# A Nanobody at the Phenylalanine Helix of a Retinoblastoma-like Protein

## The helix face and the loops above it

A phenylalanine on a helix of the target lay near the centre of this interface, touched by the binder's framework, its second loop and its third. The target was Retinoblastoma-like protein 1 from Methylococcaceae, possibly a single domain of it; the binder was a nanobody, the lone variable domain of a heavy-chain antibody. The structures and the binding outcomes alike were computed from predicted interfaces, and none has been measured.

Target sequence: METVGSSAQIIPFPDPKRWSAIAKIYIDYLTLGDPRAAFFYLEYQLTALNLKEVPTVLKREIEREYRKRGFRGPVYFGKPW

Starting binder sequence: QVQLVESGGGLVQAGGSLRLSCAASGRTSSILFMGWFRQAQGKEREFVATINVKLGRTYYTNSVKGRFTISRDDATNTVYLQMNSLKPEDTAIYYCAAAVEGYRPSGSGRYPFDYWGQGTQVTVSS

Backbone model:
Amino acid sequence: METVGSSAQIIPFPDPKRWSAIAKIYIDYLTLGDPRAAFFYLEYQLTALNLKEVPTVLKREIEREYRKRGFRGPVYFGKPW
Amino acid sequence: QVQLVESGGGLVQAGGSLRLSCAASGRTSSILFMGWFRQAQGKEREFVATINVKLGRTYYTNSVKGRFTISRDDATNTVYLQMNSLKPEDTAIYYCAAAVEGYRPSGSGRYPFDYWGQGTQVTVSS
């Protein structure tokens, strides 16, 4: 990724703490709430970050949080309906 | 702050049509998502249709696909729900909702939407 002084605003992703925070809230919705709410939370975050799809780093953070909480099986990122 | 006002609800025969409107006012430039949710008596509020106002992407719950269409008029900050081929099962209070820039949902509520209208009743008779 090219970066030039103050004239370039190419920052591909937020810092790692932001990804971890998003992942924790997403897993909260997925496991304590409604999976549809989880899906809309991700869509909101992608829209706020001007991203068209869930980046690989965020998928990995979500999967890590899911496992850390003791859940098993695959994490599906598509529409849950 | 955003205010949402629904209109267009009413009583209609099965097979009929209604068009719901949701007029947004206030800090509407901060809106990222708008949508329609419904709550039938004795049931939890459920997602019906949403629109990503930035990308134009739309989503529908399976039971309304092909019958309902969400659309948006940017000039008036108004979102519509065209409801065709209505069924008695569509009877509910319909709520407009919006998610805005800077909203930080807790992960423990219903849906991650900041602002909600007061609702409009749709009743479909057989």

Residues are numbered sequentially along each chain, not by an antibody scheme. The central phenylalanine is the target's Phe40. In the starting model, the binder's Phe47, Thr50, Tyr59, Tyr111 and Pro112 all packed against it. To one side, target residues Glu43, Tyr44, Thr47 and Ala48 faced CDR1, CDR2 and part of CDR3. To the other, Asp34 and Arg36 met Tyr111 of CDR3, while the target's terminal Trp81 lay against Phe47, Tyr59 and Asn62. This binder was the first reference.

## The Thr47 edge, CDR1 and the tip of CDR3

The first trial combined p.Lys54Arg in CDR2 with p.Tyr103Ser in CDR3. Against the reference, the pair was predicted to leave the binder about unchanged, so the reference stayed. Lys54 had packed on the target's Thr47; Arg54 did the same and added a side-chain hydrogen bond to that residue's backbone. Residue 103 kept its backbone hydrogen bond to Tyr44. Arginine preserves lysine's positive charge, which may be why the exchange was tolerated.

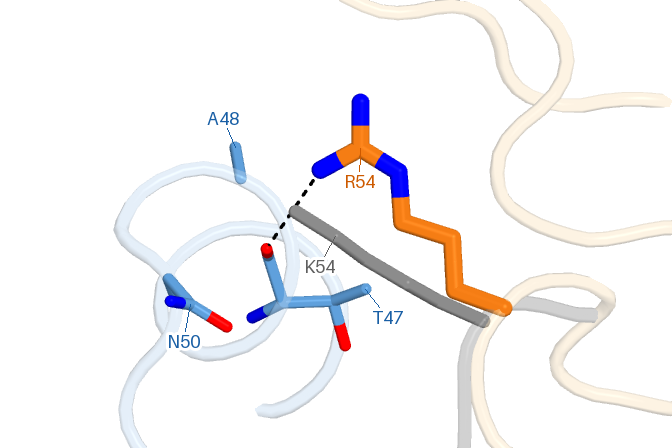
Close-up of p.Lys54Arg beside target residues Thr47, Ala48 and Asn50, with the old side chain in gray, the new one in orange and the target's residues in blue. Dashes in these pictures mark polar contacts in a single prediction; the description keeps to bonds found in a majority of the models.

The second trial paired p.Ser106Val with p.Tyr111Val, both in CDR3. Against the target, this double variant was predicted to perform far worse than the reference, which was kept. Ser106 had made only glancing contact with Ile25, Asp28 and Tyr29. Tyr111 had packed on Arg36, Ala37 and Phe40 and hydrogen-bonded to Asp34 and Arg36. The variant's model was too uncertain to show new contacts. Valine lacks tyrosine's aromatic ring and hydroxyl, a plausible loss, but the two replacements were not separated.

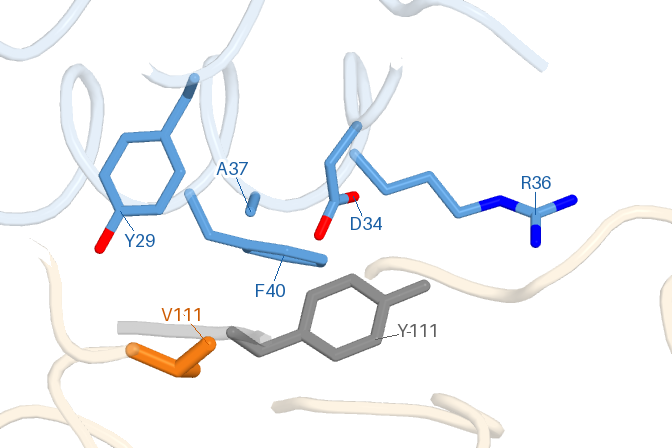
Close-up of p.Tyr111Val with target residues Tyr29, Asp34, Arg36, Ala37 and Phe40.

The third trial was p.Phe33Trp in CDR1. For this variant, binding to the target probably deteriorated greatly, and the reference did not change. Phe33 had packed on the target's Glu43; no dependable placement emerged for Trp33. Both side chains are aromatic, so the added size of tryptophan is the likelier difficulty.

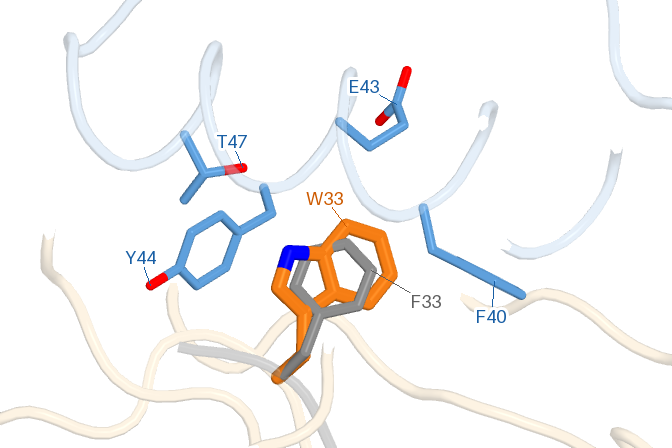
Close-up of p.Phe33Trp with target residues Phe40, Glu43, Tyr44 and Thr47.

The fourth trial was p.Gly107Glu, at the tip of CDR3. Against the reference, it was predicted to leave a poorer binder and was not carried forward. Gly107 had only brushed Ile25, Asp28 and Tyr29, and the contacts of Glu107 could not be modelled reliably. Glutamate brings a negative charge towards the target's Asp28, so repulsion may have contributed.

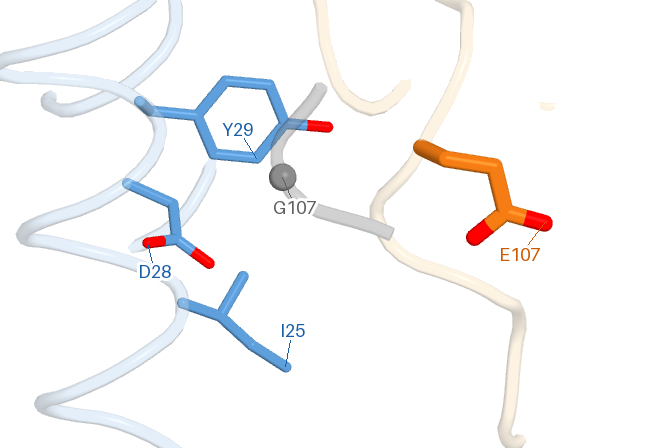
Close-up of p.Gly107Glu, laid onto the earlier design's pose, with target residues Ile25, Asp28 and Tyr29.

## CDR3 between Tyr44 and Phe40

The fifth trial was p.Gly102His. Against the target, the variant was predicted to perform far worse than the reference, which stayed in place. Gly102 had offered a backbone hydrogen bond to Tyr44, using no side chain at all. The model of the histidine variant was too unsettled to say whether that bond survived. Crowding by the new side chain is a reasonable inference.

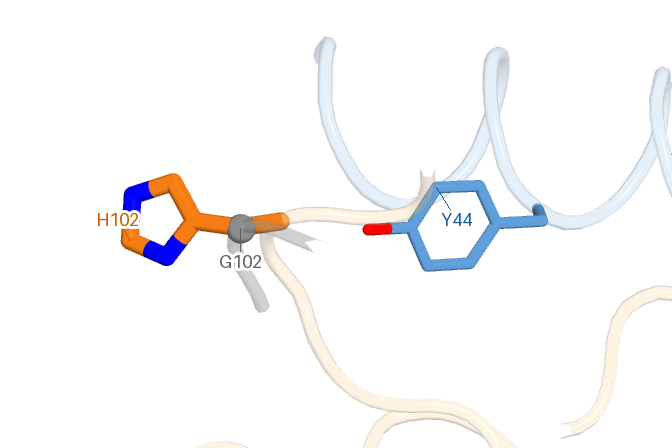
Close-up of p.Gly102His, laid onto the earlier design's pose, with target residue Tyr44.

The sixth trial was p.Pro112Met. For this variant, binding probably deteriorated by a large margin, and the reference was retained. Pro112 had packed among Tyr29, Ala37, Phe40 and Tyr41 of the target, whereas Met112 gave no trustworthy arrangement. Methionine is nonpolar too, so lost greasiness is an unlikely cause; its longer side chain may simply have fitted less well.

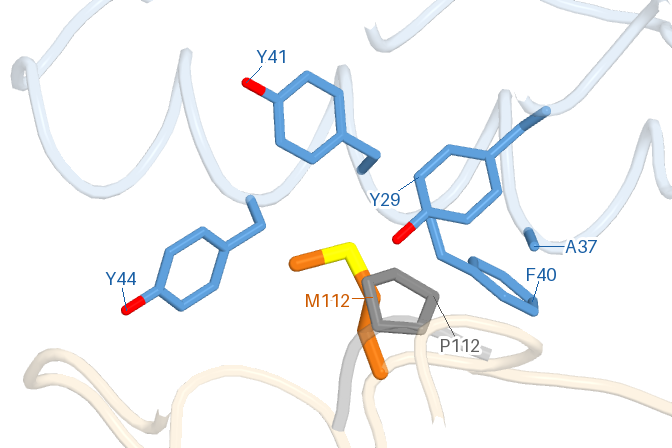
Close-up of p.Pro112Met with target residues Tyr29, Ala37, Phe40, Tyr41 and Tyr44.

The seventh trial was p.Tyr111Glu, a single replacement at a position already altered in the second. Against the reference, it was predicted to leave a far poorer binder, and it was dropped. Tyr111 had joined packing on Arg36, Ala37 and Phe40 to hydrogen bonds with Asp34 and Arg36. No clear contacts could be assigned to Glu111. Glutamate could in principle attract Arg36, but it has no aromatic ring to cover Phe40, and that loss probably mattered more.

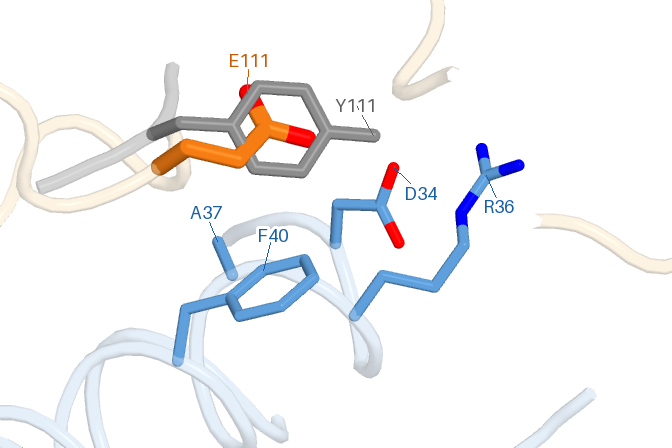
Close-up of p.Tyr111Glu, laid onto the earlier design's pose, with target residues Asp34, Arg36, Ala37 and Phe40.

## CDR2 against Glu43 and Trp81

The eighth trial combined p.Tyr59His in CDR2 with p.Phe113Tyr in CDR3. Against the target, the double variant was predicted to perform better than the reference, and it became the new reference. Tyr59 had packed on Phe39, Phe40, Glu43, Lys79 and Trp81 and hydrogen-bonded to Glu43. His59 kept the hydrogen bond and the packing on Phe39 and Trp81. Phe113 had grazed Phe40, while Tyr113 showed no lasting contact. Elsewhere Phe33 gained packing on Tyr44, but Lys54 lost Thr47, Pro105 lost Tyr29 and Tyr111 lost its packing on Arg36. These contacts do not explain the gain, nor can it be assigned to either replacement.

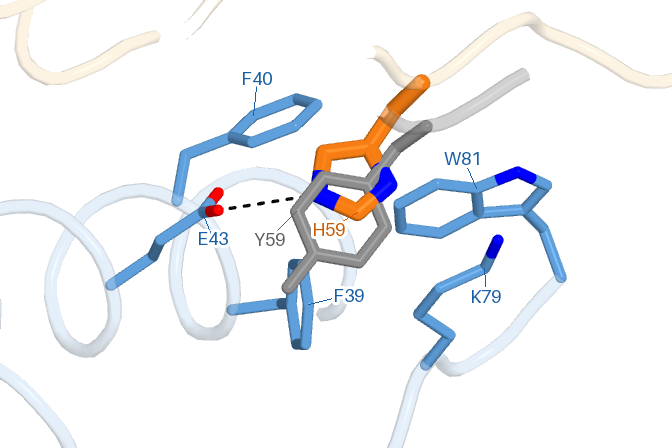
Close-up of p.Tyr59His with target residues Phe39, Phe40, Glu43, Lys79 and Trp81.

## CDR2 and CDR3 on either side of Tyr44

The ninth trial was p.Gly102Leu. For this variant, binding probably deteriorated greatly, leaving the reference unchanged. Gly102 still made its backbone hydrogen bond to the target's Tyr44, and the leucine model was too doubtful to trace. Leucine is nonpolar where histidine was polar, so added bulk is the explanation that suits both.

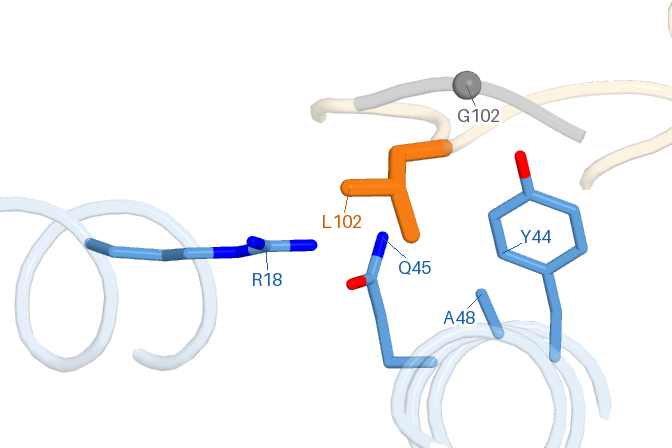
Close-up of p.Gly102Leu, laid onto the earlier design's pose, with target residues Arg18, Tyr44, Gln45 and Ala48.

The tenth trial joined p.His59Tyr to p.Ser108Gly in CDR3. Against the reference, the pair was predicted to leave a far poorer binder and was not kept. His59 had packed on Phe39 and Trp81 and hydrogen-bonded to Glu43; Ser108 had lightly touched Tyr29. Neither new residue could be placed with assurance. Tyrosine is bulkier than histidine, but the added loss of serine's side chain leaves the cause open.

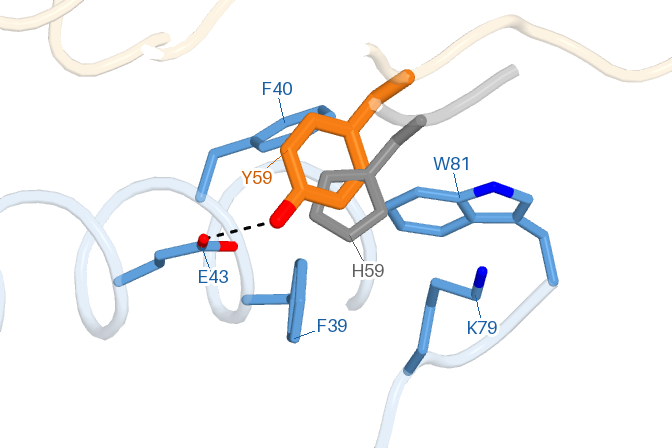
Close-up of p.His59Tyr with target residues Phe39, Phe40, Glu43, Lys79 and Trp81.

The eleventh trial placed p.Arg104Tyr alongside p.Ser108Gly, both in CDR3. Against the target, this variant was predicted to perform far worse than the reference, which remained. Arg104 had packed on Tyr41 and Tyr44, and Ser108 had again only skimmed Tyr29. The new contacts were unresolved. Tyrosine removes arginine's positive charge, a possible cost, but Ser108Gly was present here too and was never tested alone.

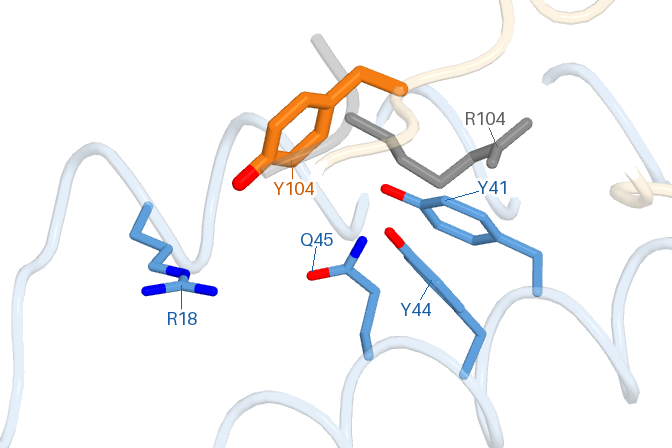
Close-up of p.Arg104Tyr with target residues Arg18, Tyr41, Tyr44 and Gln45.

The twelfth trial was p.Gly102Ile. For this variant, binding probably deteriorated severely, and the reference stood. The starting contact was once more the backbone hydrogen bond from Gly102 to Tyr44, and the isoleucine model gave no reliable replacement for it. As with histidine and leucine, a side chain where glycine has none may have cost the loop its room.

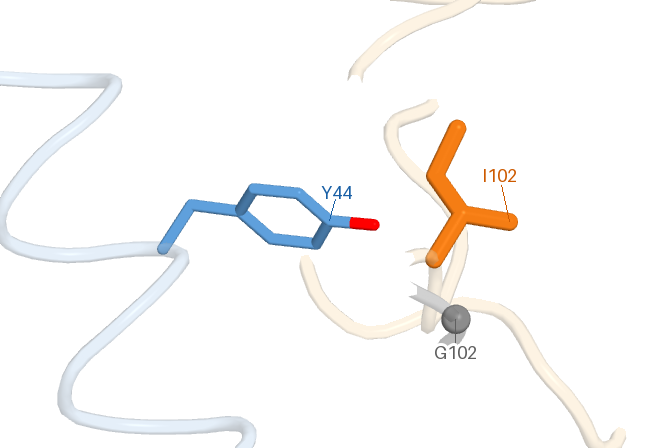
Close-up of p.Gly102Ile with target residue Tyr44.

## CDR1 over Tyr44

The thirteenth trial was p.Phe33Gly. Against the reference, it was predicted to leave a better binder, and it was carried forward as the new reference. Phe33 had packed on Glu43, Tyr44 and Thr47; Gly33 merely brushed Tyr44. Around it, Asn52 gained a hydrogen bond to Glu43, Lys54 packed on Thr47 and His59 packed on Phe40. In exchange, Arg57 lost its salt bridge with Glu43, and Val100 and Gly102 lost their backbone hydrogen bonds to Tyr44. Removing the bulky ring may have let CDR2 settle better, though the mixed contacts do not prove it.

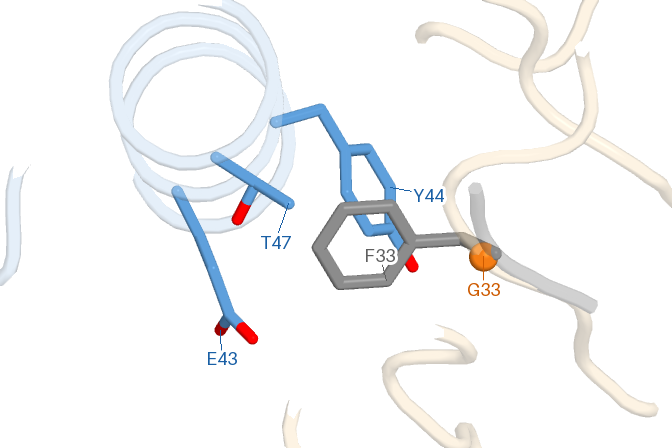
Close-up of p.Phe33Gly with target residues Glu43, Tyr44 and Thr47.

The fourteenth trial was p.Leu32Tyr, next door in CDR1. Against the target, the variant was predicted to perform far worse than the reference, so Leu32 was retained. Leu32 had packed on Tyr44 and Ala48, and Tyr32 found no well-defined place in the model. Tyrosine is larger and more polar than leucine, which may suit this nonpolar contact poorly.

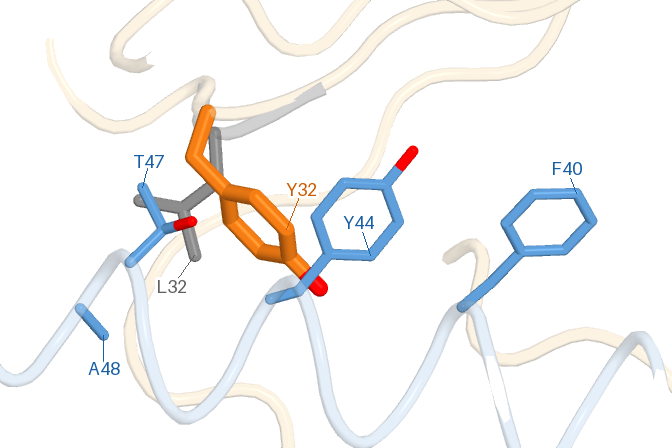
Close-up of p.Leu32Tyr, laid onto the earlier design's pose, with target residues Phe40, Tyr44, Thr47 and Ala48.

## The CDR3 aromatic site at Asp34 and Arg36

The fifteenth trial was p.Tyr111Arg. For this variant, binding probably deteriorated greatly, and the reference was unchanged. Tyr111 had hydrogen-bonded to Asp34 and packed on Arg36, Ala37 and Phe40, while the position of Arg111 stayed unclear. Arginine might attract Asp34, but it also meets the like charge of Arg36 and, as with glutamate, supplies no aromatic ring.

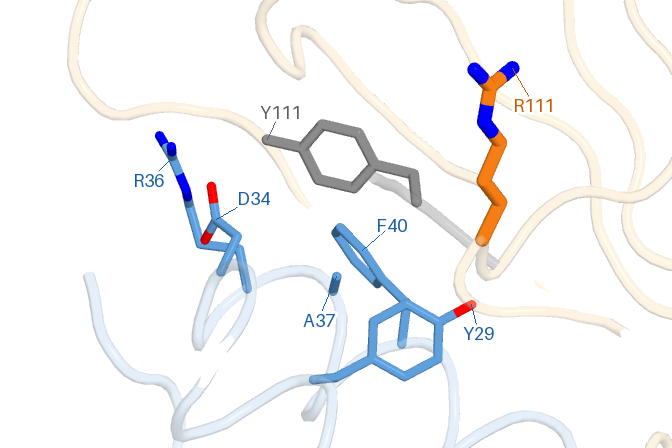
Close-up of p.Tyr111Arg, laid onto the earlier design's pose, with target residues Tyr29, Asp34, Arg36, Ala37 and Phe40.

The sixteenth trial combined p.His59Tyr with p.Tyr111Asp. Against the reference, the pair was predicted to leave a poorer binder and was set aside. Tyr59 packed on Phe39, Phe40, Glu43, Lys79 and Trp81 but lacked His59's hydrogen bond to Glu43. Asp111 gave up the contacts with Asp34, Arg36, Ala37 and Phe40, keeping only a backbone hydrogen bond to Tyr29. Arg57 regained its salt bridge with Glu43, while Arg110 lost both its salt bridge with Asp34 and its close approach to the like-charged Arg36. The lost aromatic packing at 111 is a likely factor, but the shares of the two replacements remain unknown.

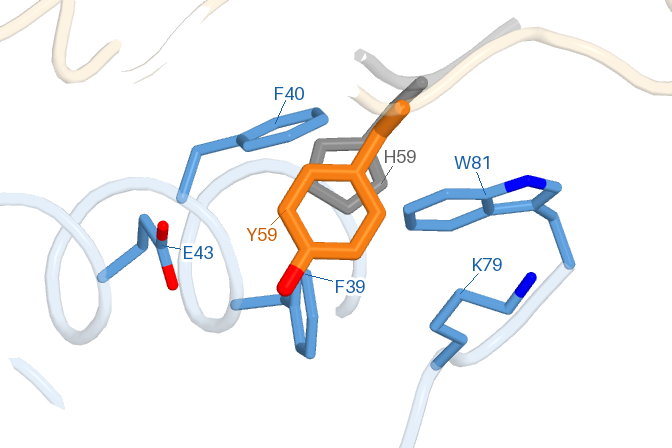
Close-up of p.His59Tyr with target residues Phe39, Phe40, Glu43, Lys79 and Trp81.

The seventeenth trial was p.Tyr111Trp. Against the target, the variant was predicted to perform better than the reference, and it took over as the new reference. Tyr111 had packed on Arg36, Ala37 and Phe40 with a hydrogen bond to Asp34. Trp111 gave up that bond but packed on Asp34 as well as the other three. Its larger aromatic surface probably more than repaid the lost polar contact.

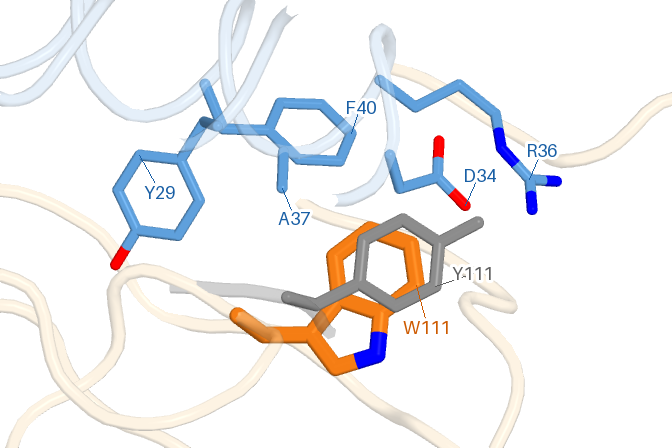
Close-up of p.Tyr111Trp with target residues Tyr29, Asp34, Arg36, Ala37 and Phe40.

## CDR1 and CDR2 along the Tyr44–Thr47 edge

The eighteenth trial was p.Gly33Val. For this variant, binding probably deteriorated greatly, and the reference kept Gly33. Val33 packed on Tyr44, Leu32 gained packing on Thr47, and Val100 regained a backbone hydrogen bond to Tyr44. Yet Tyr113 lost both its packing on Tyr44 and its hydrogen bond to it. Even valine's modest bulk may have disturbed this arrangement.

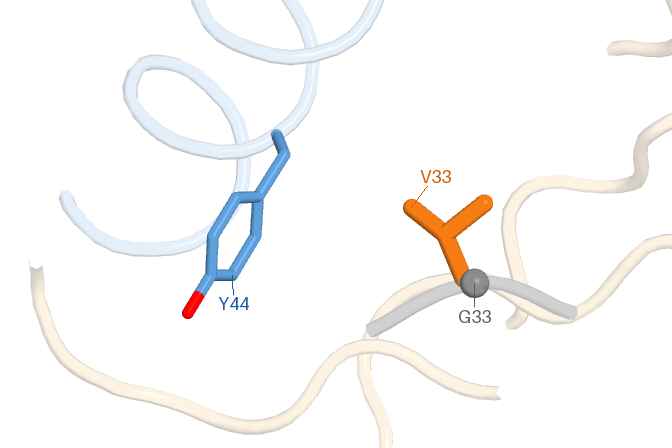
Close-up of p.Gly33Val with target residue Tyr44.

The nineteenth trial was p.Lys54Arg alone. Against the reference, it was predicted to leave the binder about unchanged, so Lys54 stayed. Both residues packed on the target's Thr47. Their shared positive charge and similar reach offer a simple reason for the near-equivalence.

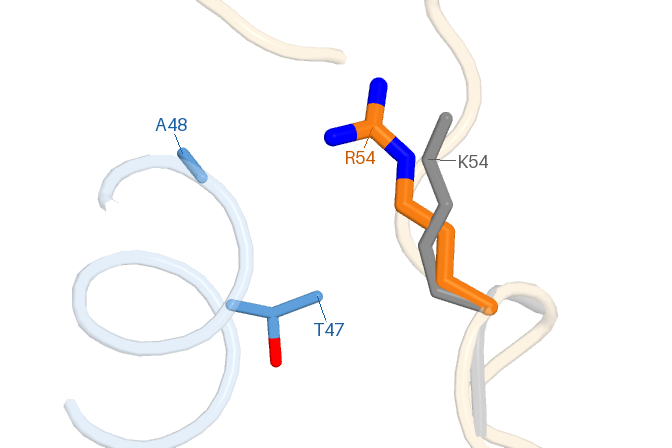
Close-up of p.Lys54Arg with target residues Thr47 and Ala48.

The overall best design was therefore the reference set in the seventeenth trial, carrying p.Phe33Gly, p.Tyr59His, p.Tyr111Trp and p.Phe113Tyr. It was predicted to bind far better than the starting binder.

Final binder sequence: QVQLVESGGGLVQAGGSLRLSCAASGRTSSILGMGWFRQAQGKEREFVATINVKLGRTHYTNSVKGRFTISRDDATNTVYLQMNSLKPEDTAIYYCAAAVEGYRPSGSGRWPYDYWGQGTQVTVSS

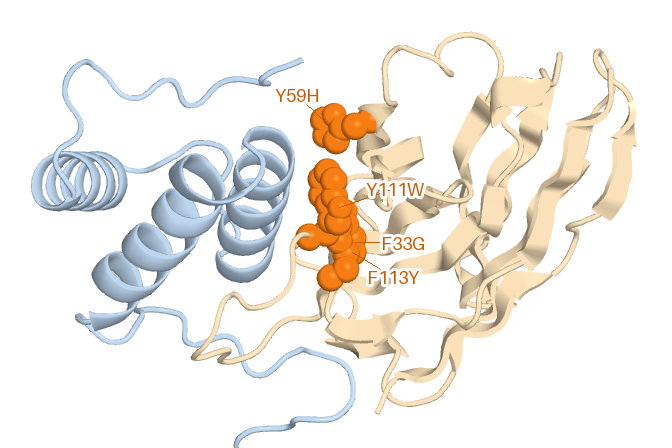
The whole final complex, with the target in pale blue, the binder in pale orange and the side chains that differ from the start as orange spheres.

## What this target wants from a binder

The predictions favored a broad aromatic side chain at binder position 111, over the target's Asp34, Arg36, Ala37 and Phe40. Tryptophan surpassed tyrosine there, while glutamate and arginine fared far worse as single replacements. Valine and aspartate also lost ground, though each came with a second change. Charge alone did not make up for the missing ring. Beside it, Pro112 was favored over methionine against Tyr29, Ala37, Phe40 and Tyr41.

Near Tyr44, the predictions favored compactness. Glycine at 33 outdid phenylalanine, and neither tryptophan nor valine helped in the backgrounds where they were tried. Gly102 tolerated none of histidine, leucine or isoleucine, so side chains there are best avoided. Leu32, nonpolar and moderate in size, was preferred to tyrosine against Tyr44 and Ala48.

In CDR2, position 54 accepted either lysine or arginine beside Thr47. Histidine at 59 could pack on Phe39, Phe40 and Trp81 while hydrogen-bonding to Glu43, but its benefit was never separated from that of Tyr113. Returning to tyrosine at 59 accompanied poorer predictions, always with another replacement present.

At the CDR3 tip, a negative charge at 107, near Asp28, is best avoided. The separate effects of changing Ser106, Arg104 and Ser108 remain open. Phe47 and Thr50 against Phe40, and Asn52 towards Glu43 and Thr47, belonged to the final modelled interface but were never varied; keeping them is a cautious choice, not a tested rule.